The binder, a nanobody, covers a largely helical surface of a bacterial co-chaperone DjlA N-terminal domain-containing protein, where glutamates lie among hydrophobic side chains. Every structure and change in binding described here comes from computation rather than experiment.

Target sequence: MLDWNKIKDKTSQFISDAGQKIRQYTPESFSKEKKFVNSLVISMALMTMADKKASTEEVVAAIDLIKDIDEIKDLNMTTDAIELYELHIEELSKVIDNPTKWILTEAKLLSELSKMQAYPEYPPMIEALVNHIANVDGHLDETEAQMQKKILVAISK

Starting nanobody: EVQLVESGGGLVKPGGSLRLSCAASGFTFSNAIIAWFRQAPGKEREFVSAILVSGRTRYARSVKGRFTISRDNAKNSLYLQMNSLRAEDTAVYYCAAKVEYRPVLRAEYYDYWGQGTLVTVSS

Backbone model:
Amino acid sequence: MLDWNKIKDKTSQFISDAGQKIRQYTPESFSKEKKFVNSLVISMALMTMADKKASTEEVVAAIDLIKDIDEIKDLNMTTDAIELYELHIEELSKVIDNPTKWILTEAKLLSELSKMQAYPEYPPMIEALVNHIANVDGHLDETEAQMQKKILVAISK
Amino acid sequence: EVQLVESGGGLVKPGGSLRLSCAASGFTFSNAIIAWFRQAPGKEREFVSAILVSGRTRYARSVKGRFTISRDNAKNSLYLQMNSLRAEDTAVYYCAAKVEYRPVLRAEYYDYWGQGTLVTVSS
């Protein structure tokens, strides 16, 4: 299993996230509710990065959407969701220029989504969010439509 | 026109503190990733710290626990509180901004740069 946080550039300074409580992404240890929240924000990150780029304006818009999701607010997980969303965007951004690493990273995230099939109540909620994102501005380009399809396949049996 | 203007540099003794400021204009400050870089004489420009659009922060290992980045969106300003300063912190400090999510430690991904402010740490 690859640990994304242990890969280093030989010429780069080692980055530490001072003040961060979460040092390692370990989704198997998440509560049921946090796994669900993570699945929602994985879906959002995949849709944001469907064309292998994300403006900071797009990320701000996604963060604003997360703040308005009642299911996340009711769990008191809005801060967790924003952190997880930005983590996924950052990890995808590191591999934009490497097609092999991109495919592996995308597949890993889709595999995390497929685990939600074990919880019958969650796939319909993920689908509703992805369909909402696909329709938010009345325009759905080809890369977003392909990503939407991949996500829906991953959460269905 | 995008402008980033650093201030607050100066001469300080080892163990001292300085607070750098960066005033931003010409773009939507709250929608940008904003960072500090530094360049010592004869060395390449290196990453110091960044603050992401969510407010999450990143630090170079060499400054971890000594430097604190913050921003004030109402004032369009970025800050770097530098404590426990060392001689190796002597450099020109640059404010930089970008509007694409690309790796934050890579200077080539930053679109806008200030002119820099000199920090000298010396006995």

Numbering is sequential along each chain, not by an antibody scheme. Each candidate is a nanobody mutation made on the reference, the best design so far, and compared with it.

## Candidate 1: Y101V

Problem: In CDR3, Y101 lies against target T56, V59, E86 and I89, hydrogen-bonds to E86 and pairs backbones with A54. Can valine replace it?

Solution: Predicted affinity decreases sharply, and no reliable pose emerges. Valine probably cannot span this patch, and it has no hydroxyl for target E86.

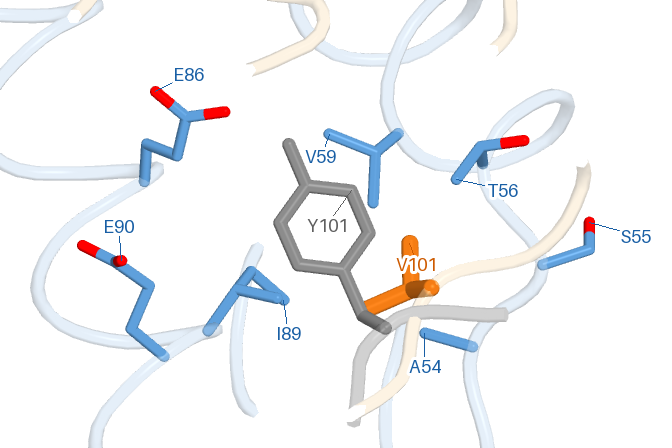
Y101V is overlaid on the reference pose, with the old side chain gray, the new one orange and target residues, including V59, E86 and I89, blue. These views use one predicted model apiece and draw its polar contacts as dashes; the text follows the consensus of the predictions, so the two can differ.

## Candidate 2: E100R

Problem: CDR3's E100 only grazes target K53, A54, S55 and T56. What does reversing its charge do?

Solution: There is a large decrease in predicted affinity, and the pose is uncertain. Repulsion between arginine and target K53 may contribute.

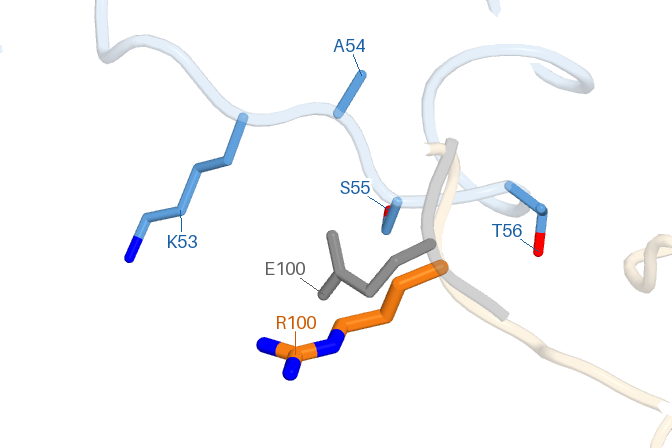
E100R is overlaid on the reference pose beside target K53 through T56.

## Candidate 3: Y109K

Problem: Y109 in CDR3 makes marginal contact with target D97. How does lysine fare?

Solution: Predicted affinity decreases steeply. With no dependable pose, contacts cannot explain why; perhaps the tyrosine ring supports the shape of CDR3.

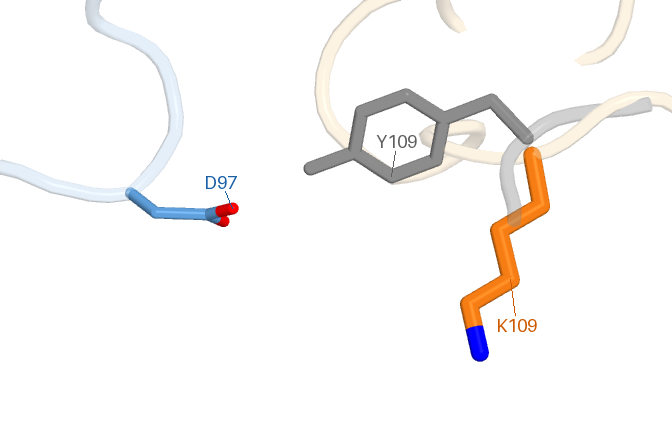
Y109K is placed on the reference pose near target D97.

## Candidate 4: E100G

Problem: Glycine removes the side chain of binder E100, which skims target K53 through T56. What follows?

Solution: Predicted affinity decreases greatly, leaving the pose unresolved. Arginine and glycine both remove a negative charge near target K53, which may matter, and glycine could also loosen the loop.

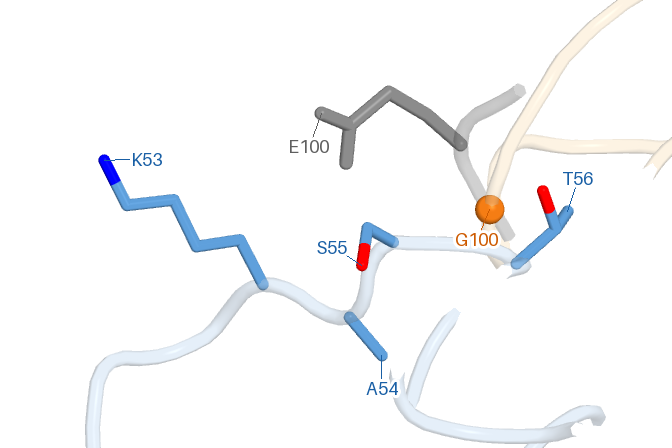
E100G is superimposed on the reference pose alongside target K53 through T56.

## Candidate 5: S54K

Problem: In CDR2, S54 hydrogen-bonds to target E86. Does lysine suit this spot?

Solution: A sharp decrease in predicted affinity results, with no trustworthy pose. Although its charge complements glutamate, lysine is probably too long here.

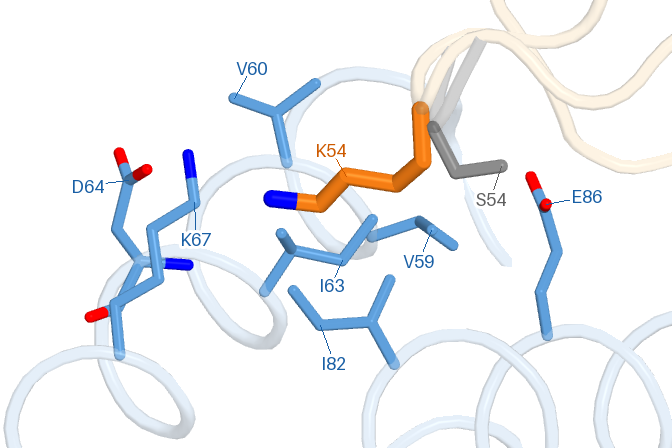
S54K is laid onto the reference pose among target I63, I82 and E86.

## Candidate 6: R58Y

Problem: CDR2's R58 forms a salt bridge with target E90. What happens with tyrosine?

Solution: Predicted affinity decreases heavily, and the binder cannot be placed reliably. Neutral tyrosine cannot form the salt bridge, a likely cause.

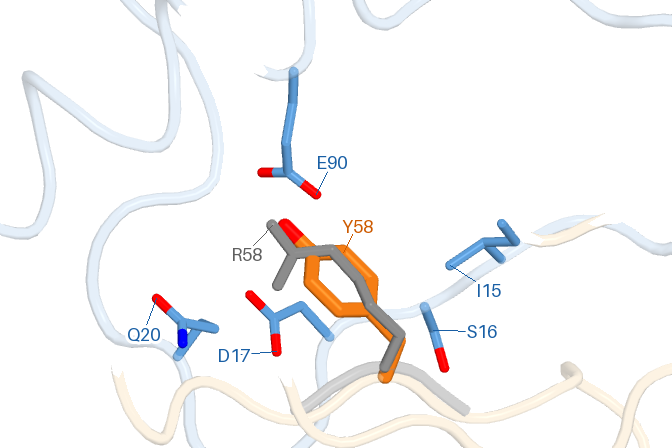
R58Y is overlaid on the reference pose near target D17, Q20 and E90.

## Candidate 7: S54H

Problem: Can histidine stand in for binder S54, a hydrogen-bond partner of target E86?

Solution: The decrease in predicted affinity is large. Histidine keeps the bond and rests on target I63 and E86, but binder L52, V53 and R56 lose their packing against target E86, V59 and E83, respectively. As with lysine, the extra bulk seems to unseat CDR2.

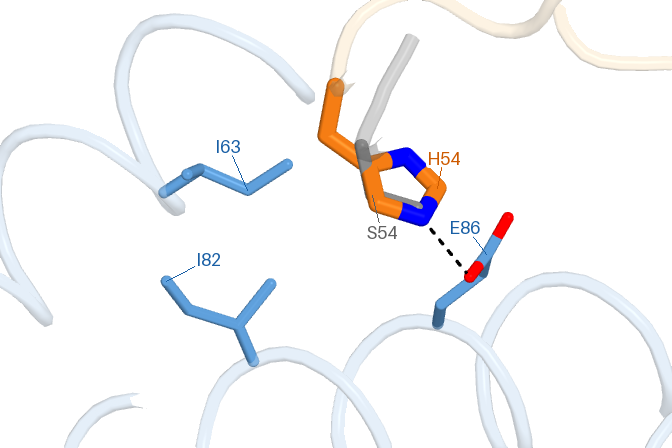
S54H is shown with target I63, I82 and E86.

## Candidate 8: L52Y

Problem: L52 in CDR2 leans on target E86. What does tyrosine do here?

Solution: Predicted affinity decreases. Tyrosine contacts target E86 and E90 and hydrogen-bonds to the latter, while binder R56 loses its packing with target E83. The ring may shift the loop at a cost that outweighs the new bond.

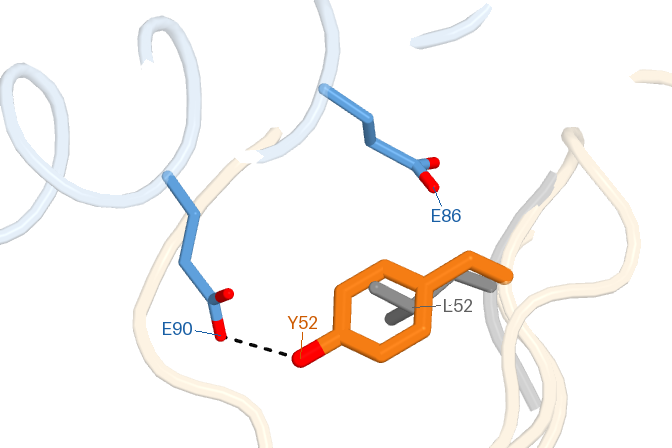
L52Y appears beside target E86 and E90.

## Candidate 9: Y101H

Problem: Binder Y101 covers target T56, V59 and I89 and bonds to A54 and E86. Will histidine's ring serve?

Solution: Predicted affinity decreases strongly, and the pose is in doubt. Shorter and more polar, histidine probably cannot both cover the hydrophobic patch and reach target E86.

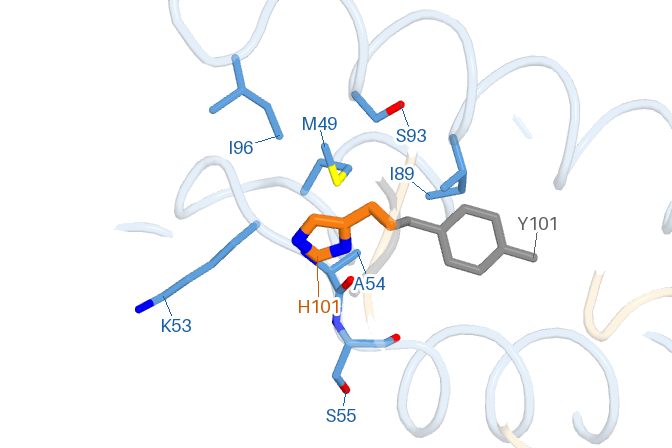
Y101H is placed on the reference pose near target A54, I89 and S93.

## Candidate 10: R102Q

Problem: CDR3's R102 forms a salt bridge with target D97. How does neutral glutamine compare?

Solution: The mutation decreases predicted affinity. Glutamine merely brushes target S93, and new packing between binder E100 and target S55 apparently does not repay the lost charge pair.

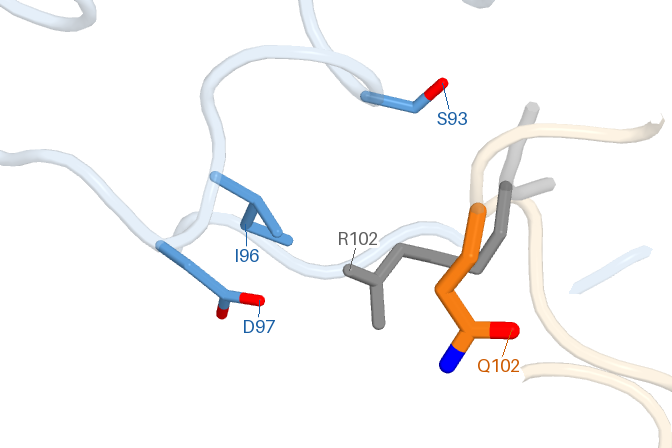
R102Q is shown with target S93, I96 and D97.

## Candidate 11: L105R

Problem: L105 in CDR3 has no persistent contact with the target. What is the effect of arginine?

Solution: Predicted affinity is essentially unchanged, so the starting design remains the reference. Arginine finds no lasting partner either, which probably explains the tolerance.

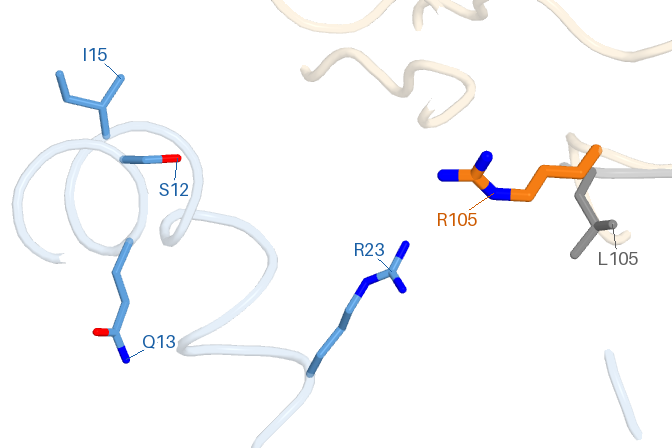
L105R is drawn with target S12, Q13, I15 and R23.

## Candidate 12: V53W

Problem: CDR2's V53 nestles against target T56, V59 and V60. How does tryptophan fare on this patch?

Solution: Predicted affinity decreases sharply, with no convincing pose. The patch is largely hydrophobic, but the rigid double ring is probably too big for the space.

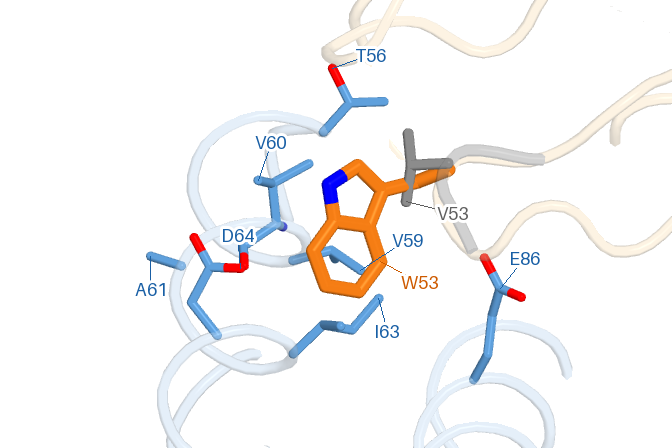
V53W is laid onto the reference pose by target T56, V59, V60 and I63.

## Candidate 13: V99K

Problem: V99 in CDR3 hydrogen-bonds through its backbone to the backbone and side chain of target T56. What does lysine change?

Solution: Predicted affinity increases, and V99K joins the reference. Those bonds persist, while binder S54 gains a backbone hydrogen bond to target E86 and binder R56 loses its salt bridge to that glutamate. Lysine adds no target contact itself, so the benefit may be indirect, through how the loops settle.

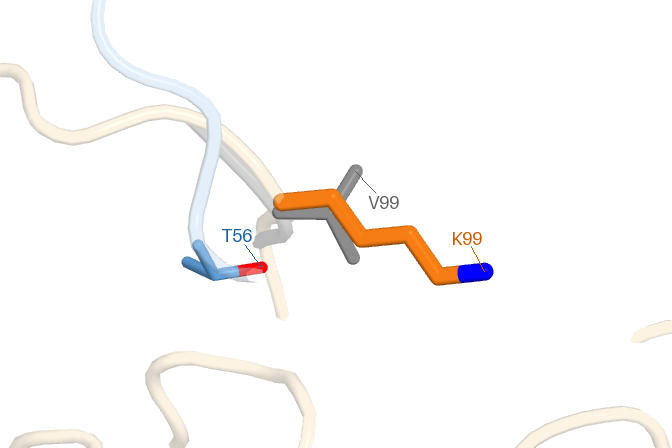
V99K appears next to target T56.

## Candidate 14: Y101S

Problem: Binder Y101 spans target V59 and I89 and hydrogen-bonds to E86. Can serine, which also carries a hydroxyl, take over?

Solution: Predicted affinity decreases greatly, and no clear pose is found. Serine's hydroxyl probably falls well short of target E86, and the ring's packing is gone.

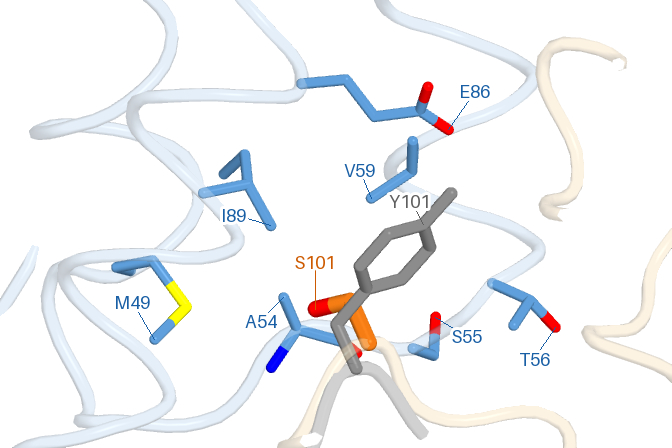
Y101S is overlaid on the reference pose near target V59, E86 and I89.

## Candidate 15: N31G

Problem: In CDR1, the backbone of N31 hydrogen-bonds to target T56. What happens with glycine?

Solution: Predicted affinity stays about level, and the reference keeps N31. The bond survives, and binder V53 gains a backbone hydrogen bond to target E86. The asparagine side chain appears dispensable.

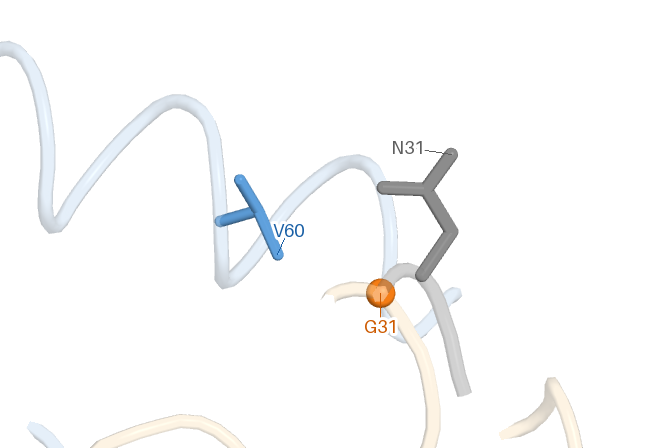
N31G is shown with target V60.

## Candidate 16: Y101A

Problem: Alanine leaves a methyl group where binder Y101 meets target V59, E86 and I89. What results?

Solution: A steep decrease in predicted affinity follows, without a reliable pose. Together with valine, histidine and serine, this suggests that the site needs tyrosine's combination of reach, ring surface and hydroxyl.

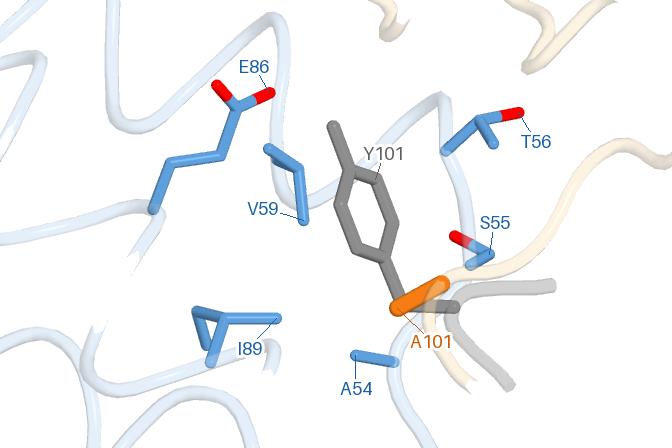
Y101A is superimposed on the reference pose among target A54, V59, E86 and I89.

## Candidate 17: R56I

Problem: In the current reference, CDR2's R56 lies against target E83 and forms a salt bridge with it. How does isoleucine compare?

Solution: Predicted affinity increases, so R56I is carried forward with V99K. Isoleucine gives up the salt bridge but still rests on target E83, and binder V53 gains a backbone hydrogen bond to target E86. Compact nonpolar packing may be worth more here than a flexible charge pair.

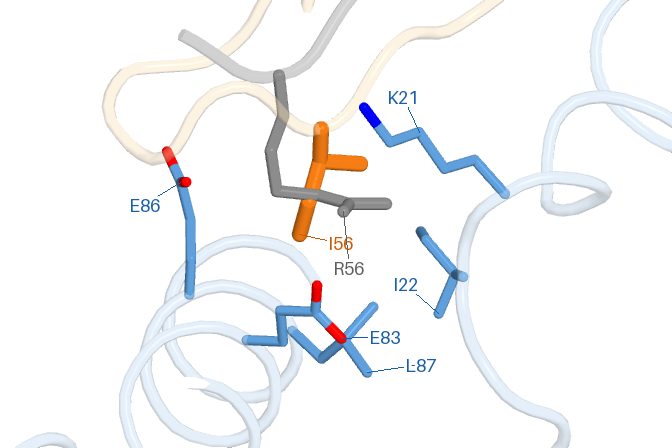
R56I is drawn with target E83, E86 and L87.

## Candidate 18: V53L

Problem: Binder V53 now touches target T56, V59, V60 and I63, and its backbone bonds to E86. What does leucine do?

Solution: An increase in predicted affinity brings V53L into the reference. Leucine keeps these contacts except that with target I63, and binder S54 now settles against target I82. A modest enlargement probably improves the fit where tryptophan overfills the space.

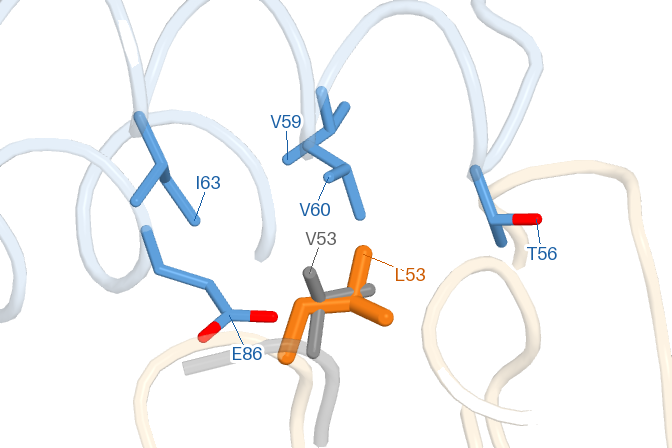
V53L appears with target T56, V59, V60, I63 and E86.

## What this target wants

The best design overall is V53L/R56I/V99K, with a confidently modelled interface and a large increase in predicted affinity over the start.

Final nanobody: EVQLVESGGGLVKPGGSLRLSCAASGFTFSNAIIAWFRQAPGKEREFVSAILLSGITRYARSVKGRFTISRDNAKNSLYLQMNSLRAEDTAVYYCAAKKEYRPVLRAEYYDYWGQGTLVTVSS

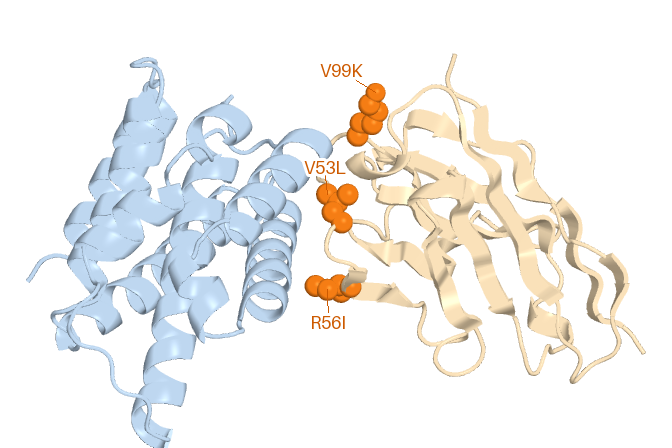
The final complex shows the target in pale blue and the binder in pale orange, with the side chains of V53L/R56I/V99K as orange spheres.

The predictions favor an interface built around binder Y101, which covers target V59 and I89 and hydrogen-bonds to E86. They also favor a small serine at binder position 54 for that same glutamate, and arginines at 58 and 102 for target E90 and D97. Medium aliphatic side chains suit CDR2: binder L52 against target E86, binder L53 against target T56, V59 and V60, and binder I56 against target E83 and L87. Binder positions 31 and 99 hold target T56 through their backbones, with lysine preferred to valine at 99.

In the binder, the predictions argue against shrinking Y101, putting bulky rings at 52 through 54 or lysine at 54, and neutralizing R58 or R102. They also favor keeping E100 and Y109, since light contact with the target does not make a residue safe to replace.